# Reshaping a nanobody against archaeal DsrE

The surface this nanobody covers on DsrE, an archaeal sulfur reduction protein, is mostly helical. Leucine, phenylalanine and methionine side chains form a greasy patch, and charged residues, most of them acidic, surround it and continue into the neighbouring loops.

The target sequence: MKGKEEYIAVVAKDVESQFEALRVALGAVLEEHKSDLYILNHELDFDYMKKICDDCPEEFEDNLEFLTDMRGHLYSNVKENEKYNFTTLSMDEIMKKLKEYNVVIPY

The starting nanobody: EVQLVESGGGLVQAGGSLGLSCSASGLIGEILAMGWYRQAPGKQREFVARILSSGFTNYADTVKGRFTISRDNAKNTVYLQMNSLKPEDTAVYYCSSLASGYRIYWGQGTLVTVSS

Co-folded model of the target and the binder:
Amino acid sequence: MKGKEEYIAVVAKDVESQFEALRVALGAVLEEHKSDLYILNHELDFDYMKKICDDCPEEFEDNLEFLTDMRGHLYSNVKENEKYNFTTLSMDEIMKKLKEYNVVIPY
Amino acid sequence: EVQLVESGGGLVQAGGSLGLSCSASGLIGEILAMGWYRQAPGKQREFVARILSSGFTNYADTVKGRFTISRDNAKNTVYLQMNSLKPEDTAVYYCSSLASGYRIYWGQGTLVTVSS
């Protein structure tokens, strides 16, 4: 398992996938890979997370911080996600960046 | 019930050294990482250092070369050795733990004051 560092992108395309996509990105950095998270075409939905459990929104925010502390990057094509420290890119820019990864994991 | 208890905080002169420790108890499942954050008055909490269960370490640029994180796996305890302390290192230092399930737990904090 310890070996070559991979450069990984994890992509969530809808609200239902946002939580699991982040958890997969965390798993990658815990395995000493470099992992970036892409949130496409939706604003992060914390009300949805609250319906899952009372502290799920806080867990999500803590996990985002952990990912960036482990040098993960946060990208989105939705400007409203900048309040969670995402960098906004156009879809064209995102498609270009996605070609730079060893692995792209869509959700 | 999960508890993280920090100790070792106090007053130290600039240029001095201080060691912090944090013990985790009550965790269900595996501890995947332990680390330290700090918060100065009026500022946002910031990352200081983290050690993964594998032994891999990561440091904030502001402390690299001066601080060393280590772990005693048998005791579920993480240590932060802080050398060459500066007044800007003054903060409440918080221990954190990432457990299986990716839940993050926080300690209550221990105050470190570095006088000029």
């Amino acid at each position: 398992m310890k070996g070559k560092e991979e450069y990984i992108a994890v992509v969530a395309k809808d609200v239902e996938s946002q939580f699991e996509a982040l958890r997969v990105a965390l798993g990658a950095v815990l395995e000493e890979h470099k992992s970036d998270l892409y949130i496409l075409n939706h604003e992060l939905d914390f009300d949805y997370m609250k319906k899952i459990c009372d502290d799920c929104p806080e867990e999500f925010e803590d996990n985002l911080e952990f990912l960036t502390d482990m040098r993960g990057h946060l990208y989105s094509n939705v400007k409203e996600n900048e309040k969670y420290n995402f960098t906004t890119l156009s879809m064209d820019e995102i498609m270009k960046k996605l070609k730079e990864y060893n692995v792209v994991i869509p959700y | 019930e999960v508890q993280l208890v920090e100790s070792g905080g106090g007053l130290v002169q600039a240029g001095g050294s201080l060691g912090l420790s944090c013990s985790a108890s009550g965790l269900i499942g595996e501890i995947l990482a332990m680390g330290w954050y700090r918060q100065a008055p009026g500022k946002q909490r910031e990352f200081v250092a983290r050690i993964l269960s594998s032994g891999f370490t990561n440091y904030a640029d502001t402390v690299k070369g001066r601080f060393t994180i280590s772990r005693d796996n048998a005791k579920n305890t993480v240590y932060l050795q802080m050398n060459s302390l500066k007044p800007e290192d003054t903060a409440v230092y918080y221990c954190s733990s990432l457990a299986s399930g990716y839940r993050i737990y926080w300690g209550q904090g221990t105050l470190v004051t570095v006088s000029s």

Every structure and outcome here is computed, so what follows about binding is prediction, with no measurement behind it. Residues are numbered sequentially along each chain, without an antibody numbering scheme.

At the start, the binder's Leu32, Ala33, Leu52 and Leu98 cover the patch made by the target's Leu30, Phe66 and Met70. A script chooses the mutations, always at binder positions, and each variant is built on and compared with the incumbent, the leading design at that point.

## The CDR2 and CDR3 loops

Q: What happens with Phe56→Ser, Asn58→Gly, Gly101→Arg and Arg103→Gly together?

A: The variant is a far poorer predicted binder. In the incumbent, Phe56 rests on the target's Glu32 and Met70, Asn58 hydrogen-bonds to Arg71 and the Asp69 backbone, Gly101's backbone bonds to Arg23, and Arg103 pairs with Asp55 and Glu59. The variant finds no reliable placement. Removing so many interacting side chains is a plausible cause, but no single mutation can be blamed.

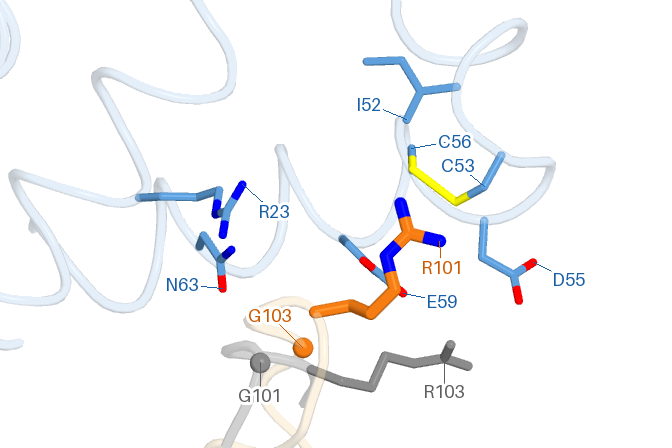
Gly101→Arg and Arg103→Gly near the target's Arg23, Asp55 and Glu59, with old side chains gray, new ones orange and target residues blue. Dashes in these pictures mark polar contacts in a single prediction; the discussion ignores those that don't recur across predictions.

Q: How does Leu52→Asp fare?

A: It makes a far poorer predicted binder. Leu52 lies against the target's Leu30 and Met70, and with aspartate there the complex cannot be modelled with confidence. Burying a carboxylate against hydrocarbon and sulfur strips away its water with little in return, which probably explains the loss.

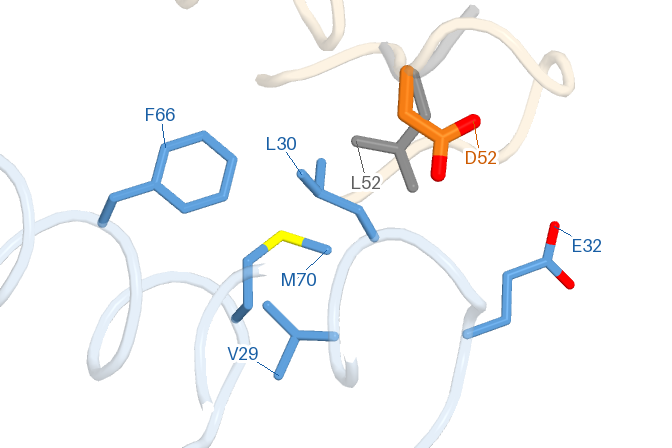
Leu52→Asp, laid onto the earlier design's pose, beside the target's Leu30 and Met70.

Q: What about Leu52→Phe with Ser54→His?

A: This pair also gives a far poorer predicted binder. It replaces the leucine on the target's Leu30 and Met70 and the serine that hydrogen-bonds to Glu32, and no dependable pose emerges. Two rings may crowd the loop, though their effects cannot be separated here.

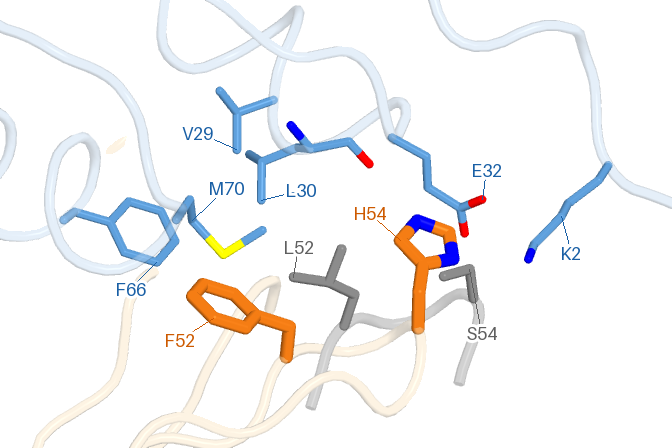
Leu52→Phe and Ser54→His with the target's Leu30, Glu32 and Met70.

## Around the hydrophobic patch

Q: What do Tyr102→Asn and Ile104→Leu do?

A: They yield a poorer predicted binder. Tyr102 spreads across the target's Arg23, Leu26 and Leu30 and bonds through its backbone to Asn63, whereas asparagine reaches only Leu26. Leu104 keeps the isoleucine's contact with Asp62 but leaves Phe66. The binder's Arg45 gains a salt bridge to Asp62, while Gly101 loses its bond to Arg23. Thinner coverage of the patch is the likely cost.

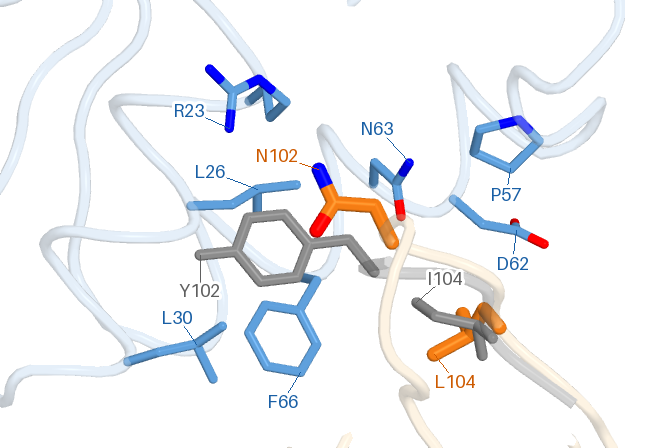
Tyr102→Asn and Ile104→Leu among the target's Arg23, Leu26, Leu30, Asp62 and Phe66.

Q: How does the combination of Leu52→Val, Phe56→Tyr, Leu98→Tyr and Tyr102→Phe compare?

A: It is a poorer predicted binder. Tyr98 stays on the target's Leu30 and Phe66 and adds a hydrogen bond to Asn63, and Phe102 trades Leu30 for Phe19, Pro57 and Asn63. But the shorter Val52 only grazes Leu30 and Met70, and Tyr56 keeps Glu32 without Met70. The binder's Gly101 also parts from Arg23, and Ile104 from Phe66. New contacts at the edge apparently cannot repay a looser centre.

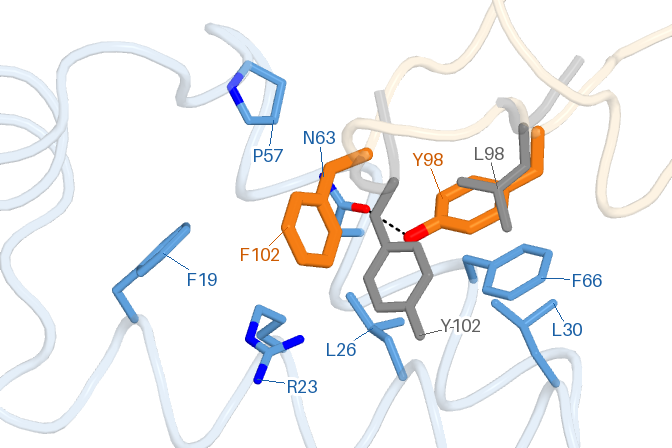
Tyr102→Phe and Leu98→Tyr with the target's Phe19, Leu26, Leu30, Asn63 and Phe66.

Q: And Arg50→Tyr with Leu98→Gly?

A: The result is a far poorer predicted binder. Arg50 had touched the target's Phe66 and paired with Asp69, while Leu98 had covered Leu30 and Phe66. The variant has no trustworthy pose. Glycine could leave a cavity over the patch and tyrosine may fit badly, so either could be responsible.

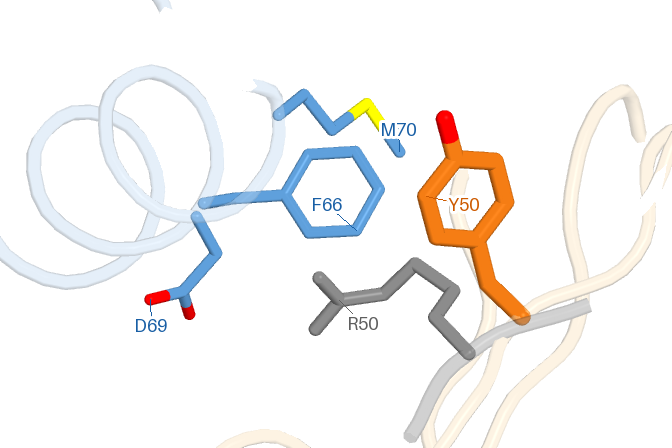
Arg50→Tyr beside the target's Phe66, Asp69 and Met70.

## CDR2 and the acidic rim

Q: What does Ser54→Arg do?

A: It produces a better predicted binder and becomes the incumbent. Serine hydrogen-bonded to the target's Glu32. Arginine instead forms a salt bridge with Glu31 and a hydrogen bond to the Met1 backbone. This lone mutation earns the credit, probably because a long, positive side chain suits a rim of glutamates.

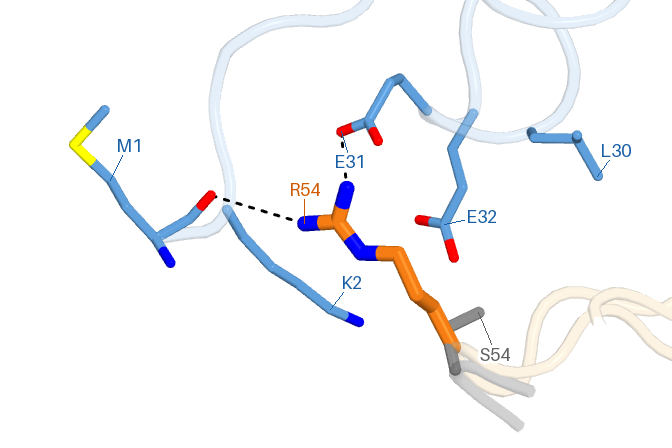
Ser54→Arg with the target's Met1, Glu31 and Glu32.

Q: What follows from Ile28→Glu, Arg50→Asn, Phe56→Arg and Asn58→Asp?

A: The variant is a better predicted binder, and all four mutations carry forward. Arg56 keeps the phenylalanine's contact with the target's Glu32 and Met70, bonds to Glu32 through its own backbone, and bonds to the Met70 backbone. The binder's Arg54 now leans on Glu32 too.

There are losses as well. Asn50 retains Met70 but gives up Phe66 and the Asp69 salt bridge, Asp58 touches Met70 without the old hydrogen bonds to Asp69 and Arg71, and the binder's Tyr37 leaves Glu65. Neither residue at position 28 holds a lasting contact. More positive charge on the acidic rim may be what helps, but the credit belongs to the group.

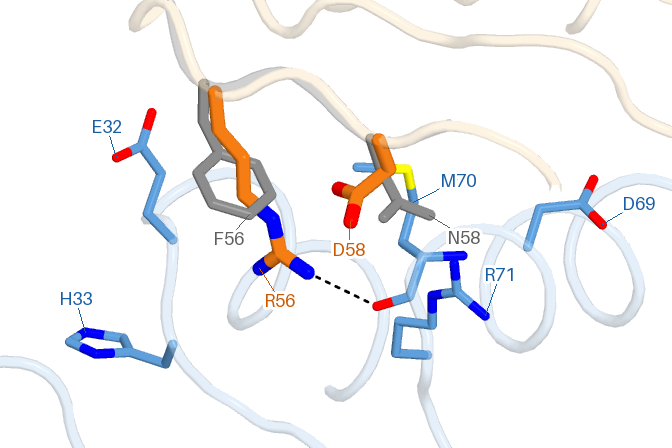
Phe56→Arg and Asn58→Asp with the target's Glu32, Asp69, Met70 and Arg71.

Q: How do Asn50→His, Arg54→Asn, Arg56→His and Tyr102→Trp fare?

A: Together they make a far poorer predicted binder. His50 adds the target's Phe66 and Asp69 to its Met70 contact, and Trp102 reproduces the tyrosine's contacts. However, Asn54 swaps the Glu31 salt bridge for a hydrogen bond to Glu32, and His56 merely touches Glu32, without the arginine's hydrogen bonds. The binder's Asp58 slips off Met70 and Gly101 off Arg23. Losing both rim arginines is a reasonable suspect.

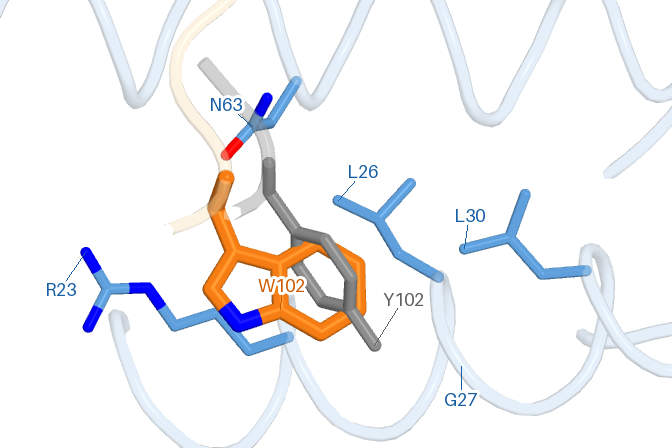
Tyr102→Trp against the target's Arg23, Leu26 and Leu30.

## The edges of the site

Q: What is the effect of Tyr59→Asn with Gly101→Ser?

A: A better predicted binder results, and both mutations join the incumbent. Before and after, the binder's backbone bonds to the target's Arg71 at position 59 and to Arg23 at position 101. Elsewhere, the binder's Arg103 loses its salt bridge to the target's Glu59. These contacts do not explain the gain.

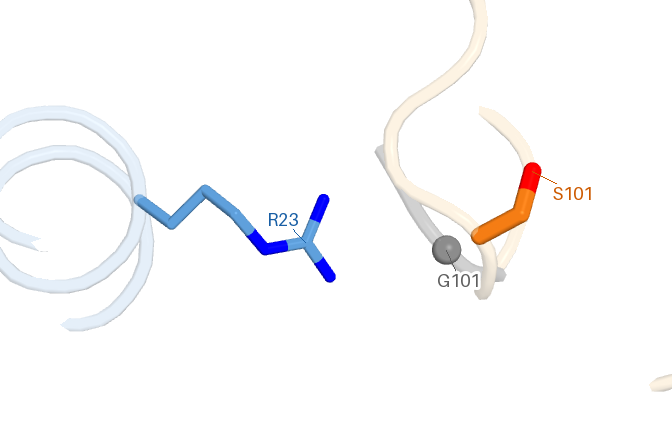
Gly101→Ser beside the target's Arg23.

Q: What about Leu52→Ile with Asp58→Ser?

A: This is about as good a predicted binder as the incumbent, which stays. Isoleucine, the same size as leucine, covers the same target residues, Leu30 and Met70. In the current incumbent, Asp58 touches Met70 and forms a salt bridge with Arg71. Serine keeps Met70 and exchanges the bridge for a hydrogen bond to the Asp69 backbone. Both look like even trades, although opposing effects could cancel.

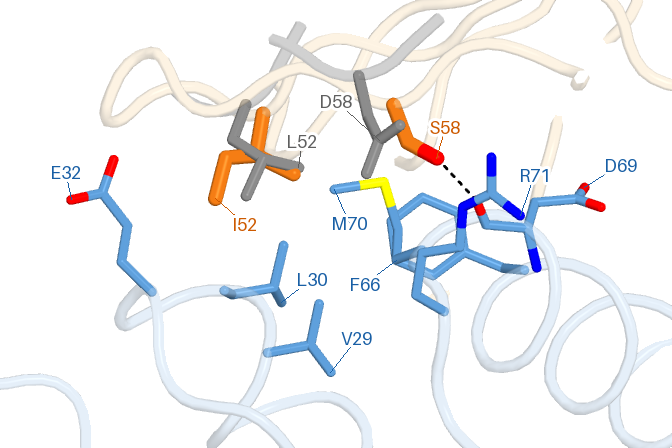
Leu52→Ile and Asp58→Ser with the target's Leu30, Asp69, Met70 and Arg71.

Q: How do Arg54→Ala, Arg56→Lys, Leu98→Phe and Arg103→Gly compare?

A: They add up to a far poorer predicted binder. Ala54 touches the target's Glu32 but cannot pair with Glu31. Lys56 preserves the salt bridge that Arg56 now makes with Glu5, but not its hydrogen bonds with Glu32. Gly103 abandons Asp55 and just brushes Pro57. Phe98 adds Leu26 to Leu30 and Phe66, yet the binder's Ser101 loses Arg23 and Tyr102 loses Leu30. Weaker charge pairing at both ends of the site probably contributes.

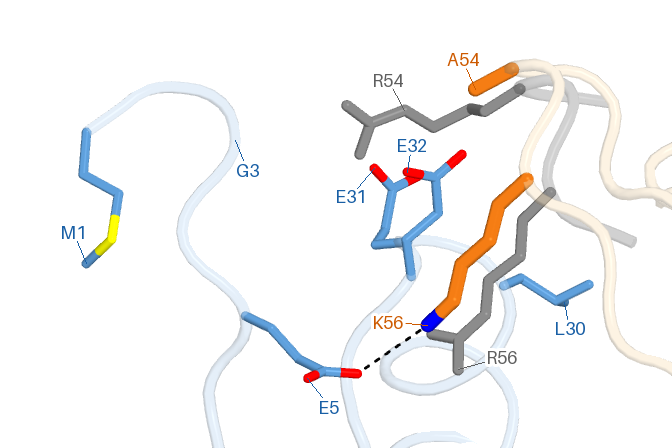
Arg56→Lys and Arg54→Ala near the target's Glu5, Glu31 and Glu32.

## The surface around Phe66 and Met70

Q: What does Leu52→Phe do by itself?

A: It gives a poorer predicted binder. The ring adds the target's Val29 and Phe66 to Leu30 and Met70. Elsewhere the binder's Phe47 reaches Met70, Asn50 reaches Phe66 and Trp106 bonds to Asp62. Meanwhile Arg54 leaves Glu32, Arg56 loses its backbone bond to Glu32, and Asp58 loses its bridge to Arg71. The extra bulk seems to shift CDR2 away from its polar partners.

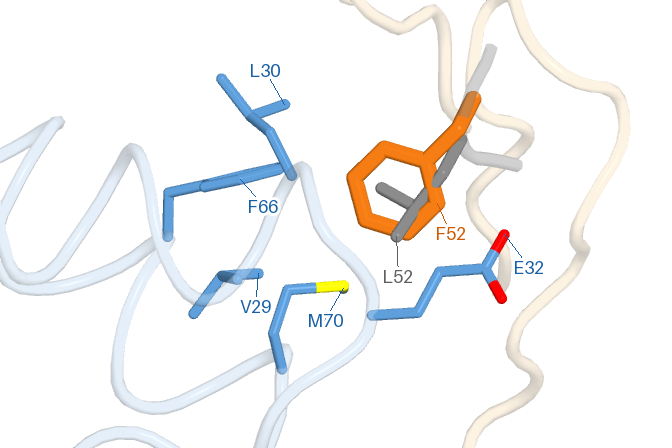
Leu52→Phe among the target's Val29, Leu30, Phe66 and Met70.

Q: And Leu52→Trp?

A: With tryptophan the design is a far poorer predicted binder. It touches the same target residues as phenylalanine, Phe47 and Asn50 gain the same contacts, and Arg56 bonds to the Val29 backbone. But the binder's Leu32 comes off Leu30, Ala33 off Phe66 and Arg54 off Glu32. The larger ring appears to act as a wedge, lifting CDR1 from the patch.

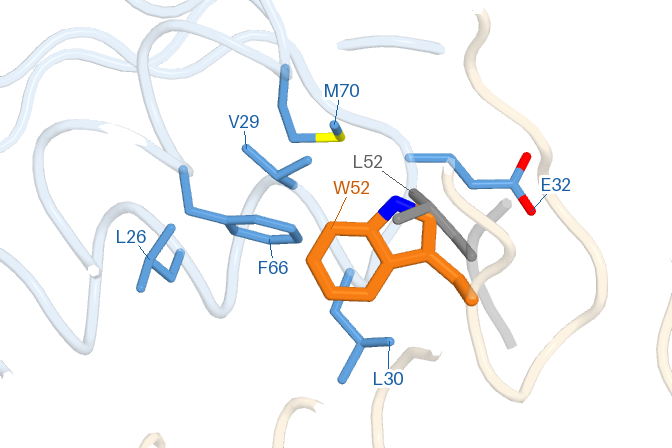
Leu52→Trp among the target's Leu26, Val29, Leu30, Phe66 and Met70.

Q: What comes of Asn50→Phe with Gly55→Arg?

A: The pair makes a far poorer predicted binder. Phe50, like asparagine, touches only the target's Met70. Gly55 skimmed Glu32, and its replacement finds no stable partner. The binder's Arg56 loses its backbone bond to Glu32, and Asp58 leaves Met70. Glycine may allow a turn that arginine strains, or the ring may disturb its neighbours.

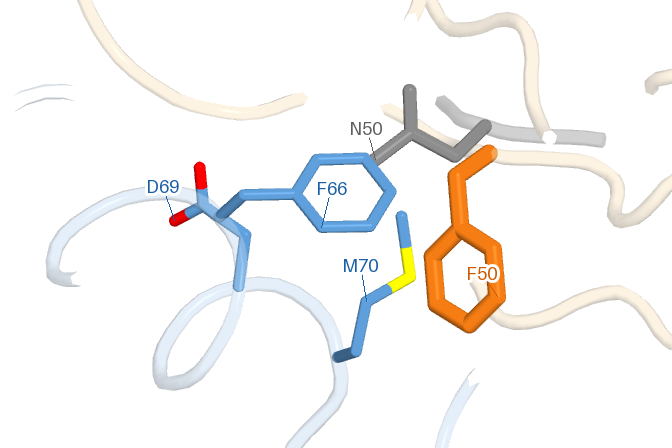
Asn50→Phe beside the target's Phe66, Asp69 and Met70.

Q: What if Asn50→Arg, Arg54→Ser, Asp58→Asn and Ser101→Gly restore four starting residues?

A: That variant is a far poorer predicted binder. The old contacts return: Arg50 with the target's Phe66 and Asp69, Ser54 with Glu32, Asn58 with Asp69 and Arg71, and Tyr37 with Glu65. Position 101 keeps its bond to Arg23. Gone are the salt bridges to Glu31 and Arg71 and the Arg56 backbone bond to Glu32. This agrees with the earlier benefit of Arg54, though the other reversals may matter too.

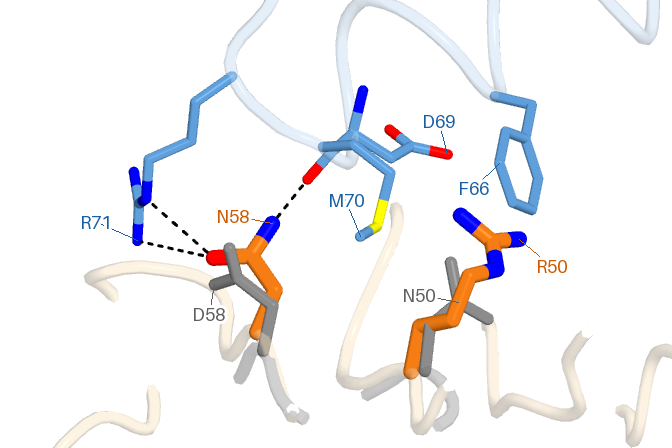
Asp58→Asn and Asn50→Arg with the target's Phe66, Asp69, Met70 and Arg71.

Q: How does Ala33→Leu fare?

A: It is a far poorer predicted binder. Alanine touches the target's Phe66, and leucine adds Leu30. The binder's Tyr37, Leu98 and Ile104 also gain Phe66, Leu26 and Asn63, respectively. Yet Arg56 loses its backbone bond to Glu32 and Asp58 leaves Met70. The likely reading is that added bulk in an already filled centre displaces CDR2.

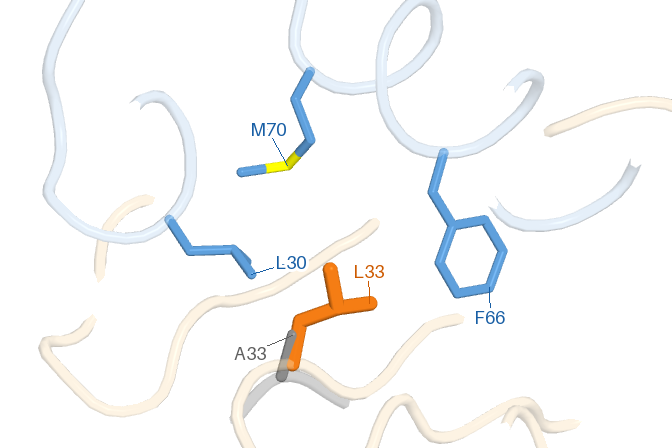
Ala33→Leu with the target's Leu30, Phe66 and Met70.

## What DsrE wants from a binder

The best design carries Ile28→Glu, Arg50→Asn, Ser54→Arg, Phe56→Arg, Asn58→Asp, Tyr59→Asn and Gly101→Ser. It is a far better predicted binder than the start, and its interface is modelled with confidence.

The final sequence: EVQLVESGGGLVQAGGSLGLSCSASGLEGEILAMGWYRQAPGKQREFVANILSRGRTDNADTVKGRFTISRDNAKNTVYLQMNSLKPEDTAVYYCSSLASSYRIYWGQGTLVTVSS

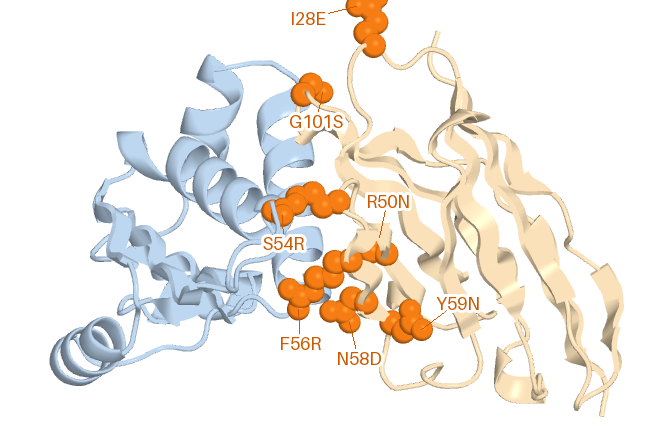
The whole final complex, with the target pale blue, the binder pale orange and side chains that differ from the start as orange spheres.

Over the target's Leu30, Phe66 and Met70, the predictions favor a snug hydrophobic fit from the binder's Leu32, Ala33, Leu52 and Leu98. Position 33 does better small, and position 52 suits leucine or possibly isoleucine. Tyr102 extends this cover with a ring across Leu26 and Arg23.

Around that core, they favor complementary charge: binder Arg54 for the target's Glu31, Arg56 for Glu5 and Glu32, and Arg103 for Asp55. Only Arg54 has the support of a single mutation. The binder's Asp58 and Asp61 pair with Arg71, though serine appears acceptable at 58. Framework residues Tyr37 and Phe47 hold Asp69, and Arg45 holds Glu65.

The predictions disfavor a negative charge or an aromatic ring at 52, extra bulk at 33, and combinations that strip out the arginines facing acidic residues. Variants that break the binder's backbone bonds from position 56 to Glu32 or from 101 to Arg23 consistently fare worse, even when they touch more of the target elsewhere.